Researcher: The target is an Hsp20/alpha crystallin family protein from a Methanomicrobiales archaeon.

Target sequence: MAALRVAPYVCVYSDENEENLHIEIELPGVEKRDITFRMQETGFSIDAVRGDVRYVGTYAVSCPVDPDRAKATFKNGLLTVDVPYIEPTPEEVKEIAITE

The starting design, a 67-residue minibinder: RRKYVFVLGVNVPDDVPPEDVAEYADFYYQEDPDGDEEDDEEFEAEAEEFFDELLRNLLEFLRELRQ

This is the structural model for those sequences.
Amino acid sequence: MAALRVAPYVCVYSDENEENLHIEIELPGVEKRDITFRMQETGFSIDAVRGDVRYVGTYAVSCPVDPDRAKATFKNGLLTVDVPYIEPTPEEVKEIAITE
Amino acid sequence: RRKYVFVLGVNVPDDVPPEDVAEYADFYYQEDPDGDEEDDEEFEAEAEEFFDELLRNLLEFLRELRQ
């Protein structure tokens, strides 16, 4: 399996109320079942394969978030994640379910 | 109250040893507050303060993911 390793386009910002972190990851041509998105309080990672391309990236964020309340959706080649900010707590890695 | 979100990310092959990962890490651009000139030095100082912590957390997360 000789897919070309590519960093996806990622956009990260706070929502209008500064209550949630908003993440957008462009994954053109990828099918939802081929996406692995993982998140912890201070970071997230993406690994997604489309035949000839593997989108991979690992990221840390400065403000802790609550992965238990993360909501991820994938549509039209765009993975979007909304996750509330929290006060600092001990970290826990979680695989985030992706929905329609 | 304005709040910056600093994001440090990497895309490295699995064969890059952890001690070399820092060379590949970049801050991702986030929405800039209104562009106040006097805040530029404060922004850079804050980003620098977070870099070591972000890199540490990033490397730890990478190790967990590679298991």
């Amino acid at each position: 399996m000789a897919a070309l390793r590519v960093a996806p386009y990622v956009c990260v910002y706070s929502d209008e109320n500064e209550e949630n972190l908003h993440i957008e990851i462009e994954l053109p041509g990828v099918e939802k079942r081929d996406i692995t998105f993982r998140m912890q309080e201070t970071g997230f990672s993406i690994d997604a394969v489309r035949g000839d391309v593997r989108y991979v990236g690992t990221y840390a964020v400065s403000c802790p978030v609550d992965p238990d309340r993360a909501k991820a959706t994938f549509k039209n080649g765009l993975l979007t994640v909304d996750v509330p900010y929290i006060e600092p707590t001990p970290e826990e890695v979680k695989e985030i379910a992706i929905t329609e | 109250r304005r709040k910056y979100v600093f994001v440090l990310g990497v895309n490295v092959p699995d064969d890059v040893p952890p001690e070399d990962v820092a060379e590949y890490a970049d801050f991702y651009y986030q929405e800039d507050p209104d562009g106040d000139e006097e805040d530029d030095e404060e922004f850079e100082a804050e980003a620098e303060e977070f870099f070591d912590e972000l890199l540490r957390n990033l490397l730890e997360f990478l190790r967990e993911l590679r298991q």

Where does it sit?

Modeller: The structures and outcomes here are all computed, and none rests on a binding measurement. The binder's first strand pairs with the target's strand edge at Thr58, Ala60 and Ser62. Its helix lies alongside, reaching target Arg38, Gln40 and Gly43 to Ser45, while its second strand touches target Val10 and Tyr59.

Researcher: What would you expect L8Y/N57M to do to binding?

Modeller: Probably weaken it, so the starting design stays. On the binder's first strand, Tyr8 keeps leucine's backbone hydrogen bond with target Ala60. On the helix, Met57 rests against target Thr42, which asparagine only grazes. These contacts don't explain the decline.

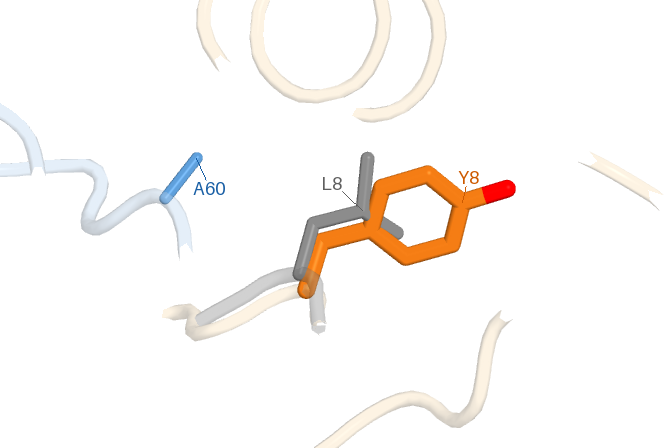
L8Y beside target Ala60, with the old side chain gray, the new one orange and target residues blue. The close-ups each come from a single predicted structure, whose polar contacts are dashed; the description keeps to bonds found in a majority of the models.

Researcher: Does the binder attach better after V10A?

Modeller: No, it is predicted to attach about as before, and the mutation is not kept. Binder residue 10, on the first strand, bonds to target Thr58 through its backbone, which alanine does too. Elsewhere, binder Phe61 gains target Met39, while binder Leu58 loses target Ala60.

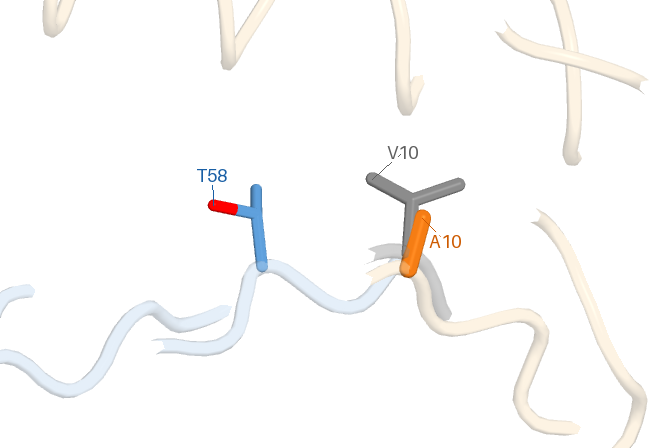
V10A beside target Thr58.

Researcher: Would L54I/L58I be a step backward?

Modeller: Yes, predicted binding worsens greatly. These helix leucines together cover target Thr58 through Ser62, and the variant has no reliable docked structure. Isoleucine is equally hydrophobic but branches closer to the backbone, which may spoil both the helix and its fit. Either mutation could be responsible.

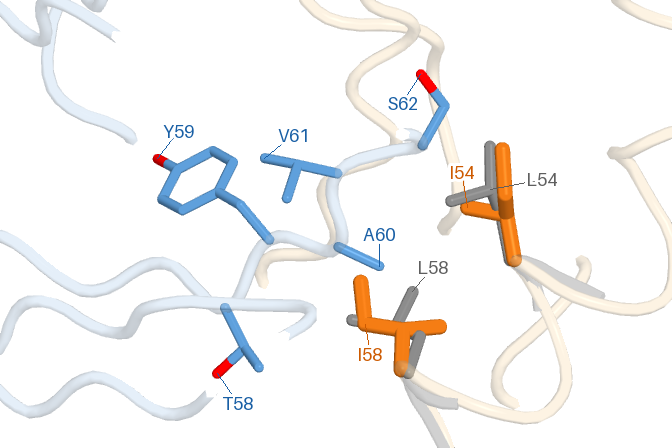
L54I and L58I with target Thr58 through Ser62.

Researcher: Does V7F/F61Y outperform the best design so far?

Modeller: No, it underperforms in the prediction. On the first strand, Phe7 adds target Val10 to valine's contacts with target Val12, Tyr59 and Val61. On the helix, Tyr61 keeps the ring's packing and hydrogen-bonds to the backbone of target Arg38. However, binder Tyr28 loses target Tyr59 and binder Leu65 loses Arg38, so the larger side chains may displace their neighbours.

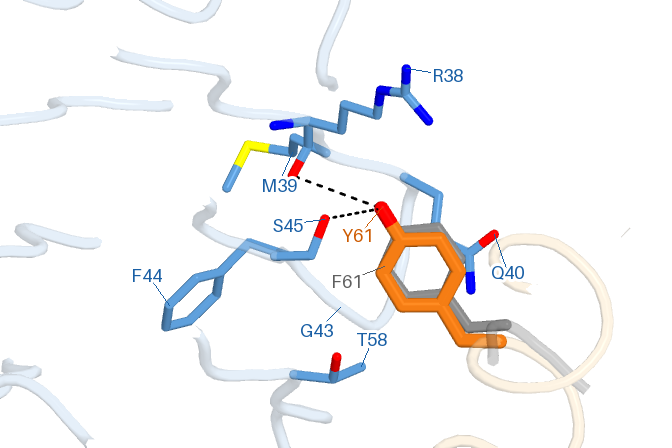
F61Y with target Arg38 to Gln40, Gly43 to Ser45, and Thr58.

Researcher: Is the R1S/F50M variant a poorer binder than the best design so far?

Modeller: No, it is predicted to be better, and both mutations carry forward. At the binder's N-terminus, Arg1 only brushes target Glu18, and serine makes no lasting contact. On the helix, Met50 lies against target Ser62, as phenylalanine does. Flexible methionine may fit more easily, but no variant isolates it. Binder Val7 and Tyr28 each lose a contact, so the gain has no clear explanation.

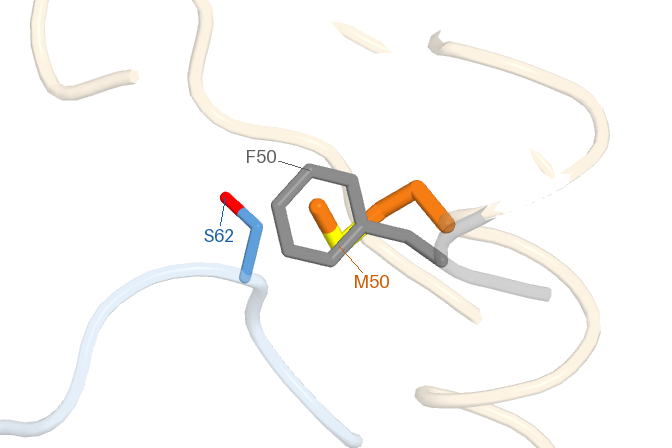
F50M beside target Ser62.

Researcher: What do you expect from V7F/V12A?

Modeller: Probably weaker binding. Binder Phe7 keeps valine's packing against target Val12 and Tyr59 and adds Val61. In the loop after the first strand, Ala12 preserves the backbone hydrogen bond to target Arg5. Both variants with Phe7 fare worse, suggesting that the ring is too bulky, though each has a second mutation.

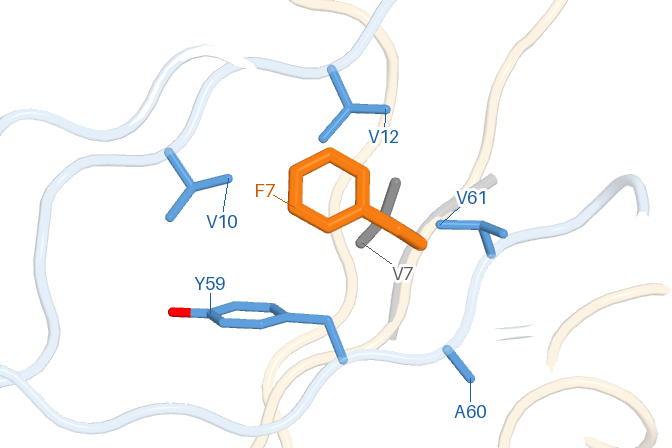
V7F with target Val10, Val12 and Tyr59 to Val61.

Researcher: Does K3N make the binder attach better?

Modeller: No, about as before in the model, so binder Lys3 stays. In the current design this N-terminal loop residue only skims target Glu18, as does asparagine. Its positive charge apparently contributes little.

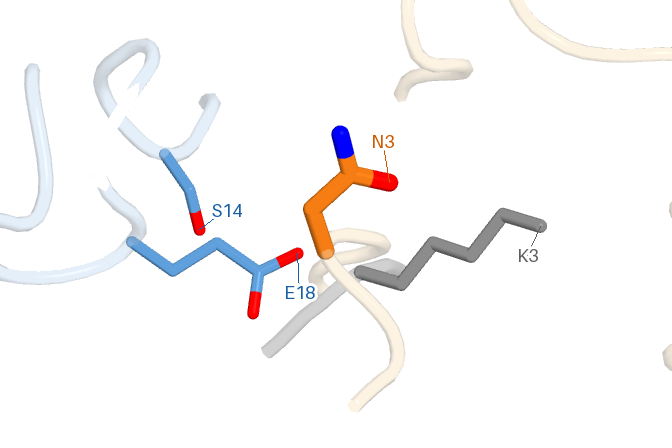
K3N with target Ser14 and Glu18.

Researcher: Would L8W/N57E set the binder back?

Modeller: Yes, expected binding falls sharply. Binder Leu8 pairs with target Ala60, and Asn57 now rests on target Thr42, but the variant cannot be placed with confidence. Tryptophan may crowd the paired strands, or glutamate may bring charge to an awkward spot.

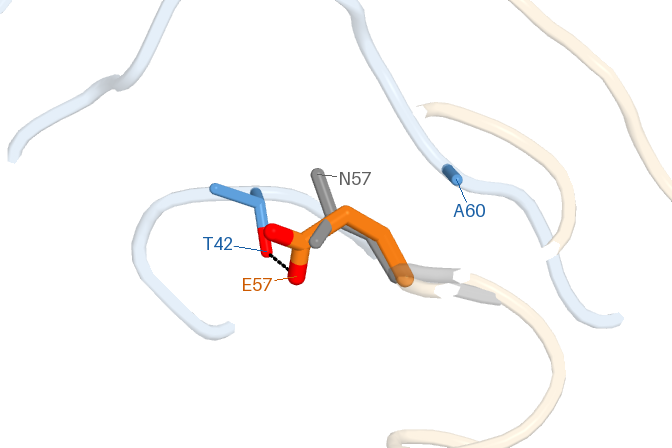
N57E with target Thr42 and Ala60.

Researcher: Does R2F/V10L/M50S beat the best design so far?

Modeller: No, it is predicted to fall short. In the binder's N-terminal loop, Phe2 retains arginine's packing on target Cys63 and Tyr85 but cannot supply its hydrogen bond to the backbone of target Ile86. Binder Leu10 keeps the pairing with target Thr58, while the short Ser50 hardly reaches target Ser62. Any of the three could contribute.

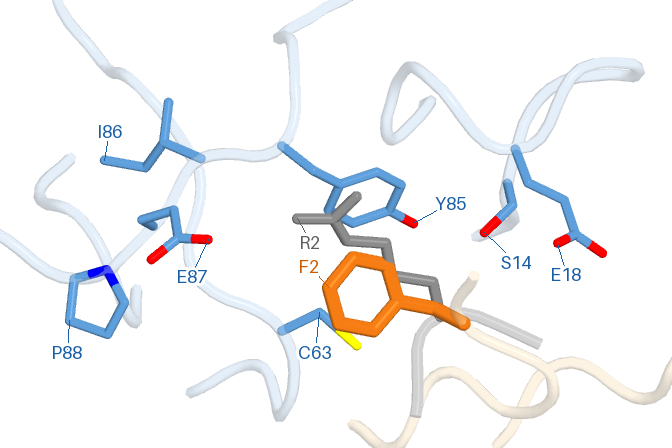
R2F with target Cys63 and Tyr85 to Pro88.

Researcher: Is G9F/L58Y a poorer binder?

Modeller: Yes, far poorer by prediction. Binder Gly9, on the first strand, lies just within reach of target Thr58 and Tyr59, and binder Leu58 packs against those residues and Ala60. With two rings added, no dependable arrangement emerges. There is probably too little room for one or both.

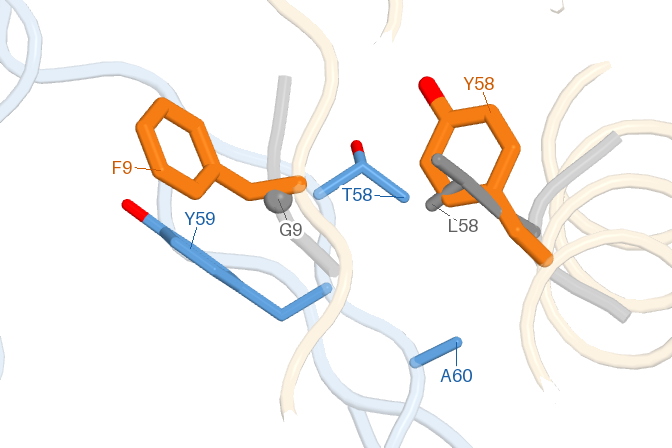
G9F and L58Y with target Thr58, Tyr59 and Ala60.

Researcher: How should N57M/F61D affect binding?

Modeller: It probably weakens it severely. Binder Asn57 touches target Thr42, and Phe61 spreads over target Gln40, Gly43, Phe44, Ser45 and Thr58. The variant lacks a credible bound structure. Since the earlier Met57 variant still docks, I suspect aspartate, which replaces a broad nonpolar surface with a small charged group.

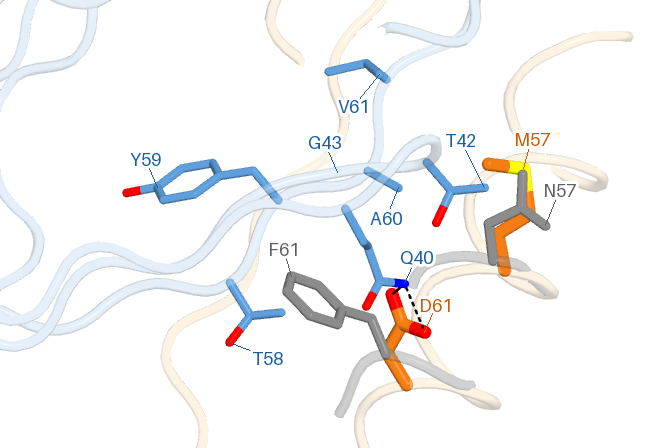
N57M and F61D with target Gln40, Thr42, Gly43 and Thr58 to Val61.

Researcher: Does the binder attach better after Q30F/D32N/E53R?

Modeller: Yes, it is predicted to attach better, and all three carry forward. On the binder's second strand, Gln30 touches target Tyr13, whereas Phe30 covers target Val10, Cys11 and Val12, a nonpolar stretch suited to a ring. In the following loop, Asp32 has no stable partner, but Asn32, whose amide can donate as well as accept, hydrogen-bonds to the backbone and side chain of target Ser14. Helix position 53 makes no steady contact either way. The new contacts plausibly explain the gain, but credit belongs to the set.

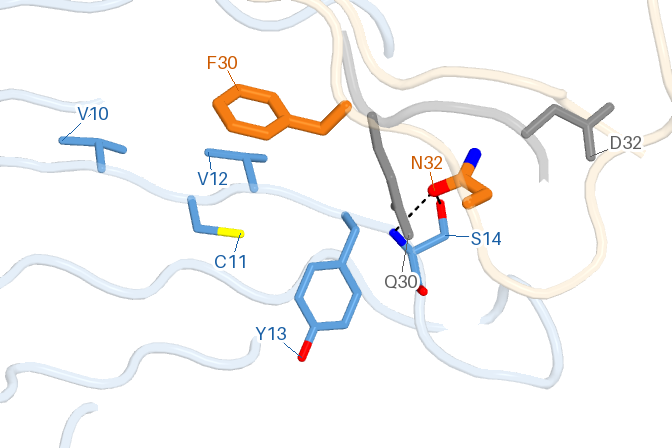
Q30F and D32N with target Val10 through Ser14.

Researcher: Would L8D/L58I be a step backward?

Modeller: Yes, a large one for predicted binding. Binder Leu8 pairs with target Ala60 and Leu58 covers target Thr58 and Tyr59, but the variant's placement is uncertain. Aspartate is a poor strand former and could disturb the pairing. Ile58 also appears in an earlier heavy loss, so either is suspect.

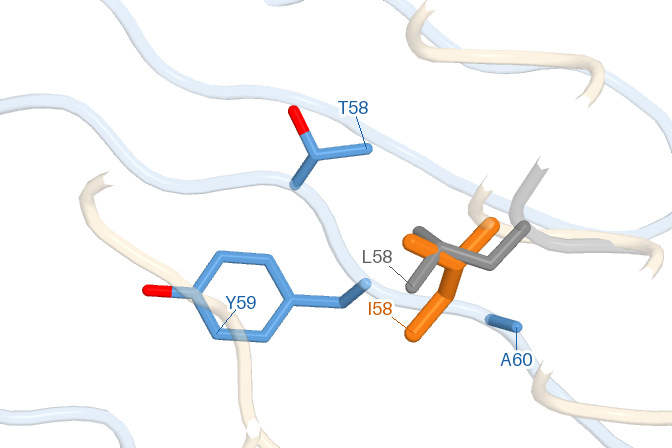
L58I with target Thr58, Tyr59 and Ala60.

Researcher: Does F6L/V10L outperform the best design so far?

Modeller: No, it underperforms badly in the model. On the first strand, Leu6 keeps phenylalanine's hydrogen bonds and packing with target Ser62, and Leu10 keeps the backbone bond with target Thr58. The contacts don't account for this loss. Leucine favors strands less than either original residue, which might matter.

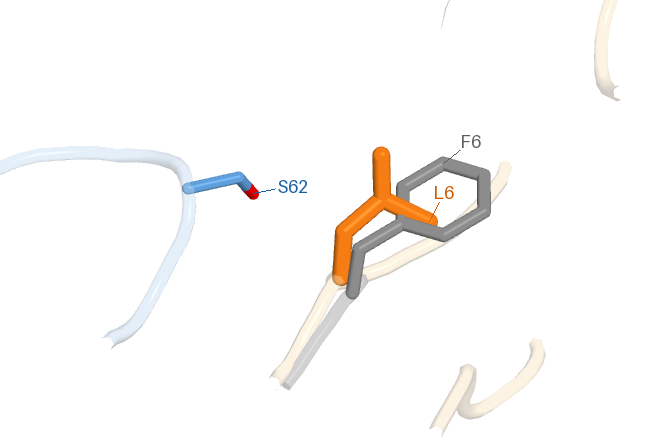
F6L beside target Ser62.

Researcher: Is V12L a poorer binder?

Modeller: No, its predicted binding is equivalent, and valine stays. This binder loop residue holds target Arg5 through its backbone, a bond that survives with valine, alanine or leucine.

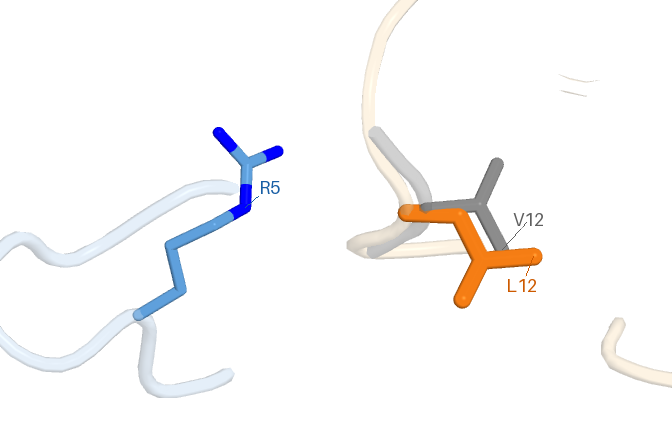
V12L beside target Arg5.

Researcher: What would you expect F6V/F61V to do?

Modeller: Probably weaken binding a great deal. Binder Val6 loses the hydrogen bonds and packing with target Ser62 and touches target Val12 instead, suggesting a shifted strand. Binder Val61 still meets target Gln40, Gly43 and Thr58 but no longer reaches Phe44 or Ser45. New hydrogen bonds from binder Glu64 to target Gln40 and binder Leu65 to target Arg38 apparently cannot compensate.

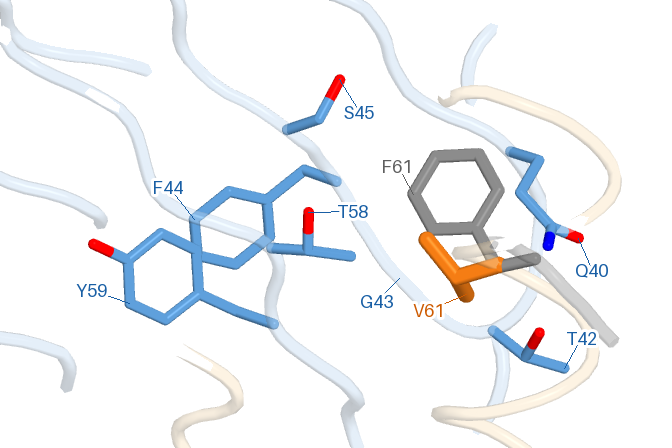
F61V with target Gln40, Thr42 to Ser45, Thr58 and Tyr59.

Researcher: Does D36E/M50E help the binder attach?

Modeller: No, computed binding is about as before, and neither is kept. Binder loop position 36 has no regular partner with either acid. Glu50 only grazes target Ser62, so methionine's packing there seems dispensable. That also cautions against blaming the earlier Ser50 result on this lost contact.

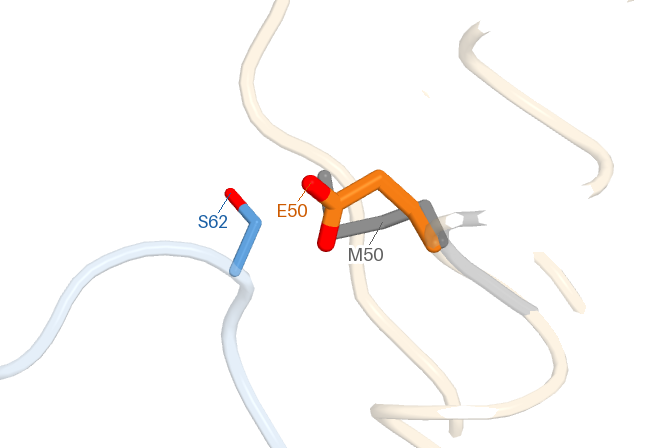
M50E beside target Ser62.

Researcher: Would L59I be a step backward?

Modeller: No, it is a predicted step forward and joins the best design so far. Neither leucine nor isoleucine at this binder helix position holds a target contact. The effect may come through packing within the binder, but the interface offers no explanation.

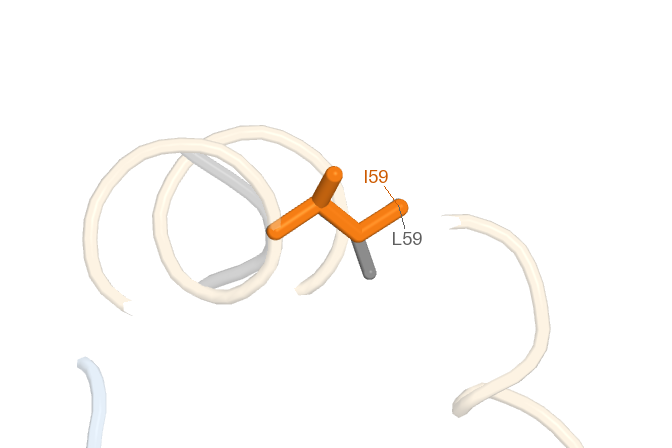
L59I, with no target residue close enough to be drawn.

Researcher: Does V10A/E64V outperform the best design so far?

Modeller: No, it is expected to underperform. Binder Ala10 keeps the backbone bond with target Thr58, and helix residue 64 only brushes target Gln40 either way. Elsewhere, binder Asp34 gains a bond to target Glu18, but Val5 loses target Tyr13 and Leu21, and Asn32 loses its bond to the backbone of target Ser14. V10A alone is neutral in the starting design, which points toward E64V, although the background has changed.

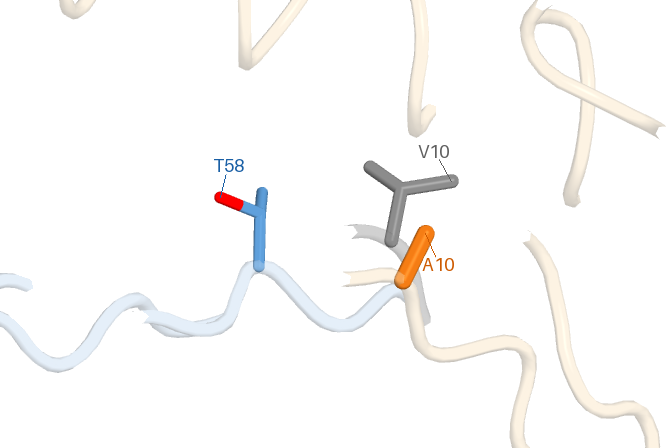
V10A beside target Thr58.

Researcher: Which design comes out best overall?

Modeller: The one carrying R1S/Q30F/D32N/F50M/E53R/L59I. It is predicted to bind far better than the start, with a confidently modelled interface.

Its sequence: SRKYVFVLGVNVPDDVPPEDVAEYADFYYFENPDGDEEDDEEFEAEAEEMFDRLLRNLIEFLRELRQ

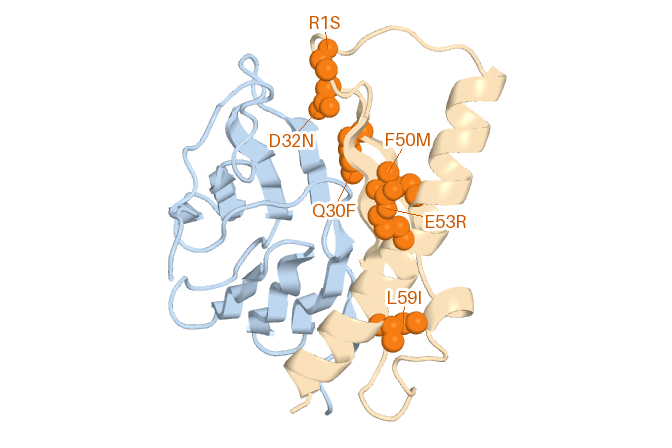
The whole final complex, with the target pale blue, the binder pale orange and the side chains that differ from the start as orange spheres.

Researcher: What does this target want from a binder?

Modeller: The predictions favor a strand whose backbone pairs with target Ser62, Ala60 and Thr58 through binder positions 6, 8 and 10. They favor an aromatic Phe6, compact hydrophobic residues at 5, 7, 8 and 10, and glycine at 9. On the helix, they favor leucines at 54 and 58 over the target's strand edge, and a broad ring at 61 over target Gln40 and Gly43 to Ser45. Binder Phe30 on the target's nonpolar Val10 to Val12 stretch, together with Asn32 bonding to target Ser14, extends the interface, and Ile59 seems to help indirectly. Binder positions 3, 12, 36 and 50 tolerate some change.

The variants to avoid put large rings at binder positions 7 to 9, charge at 8 or 61, smaller side chains at 6 or 61, or replacements for the leucines at 54 and 58. Those warnings come from combined mutations, so the blame on any single position remains an inference.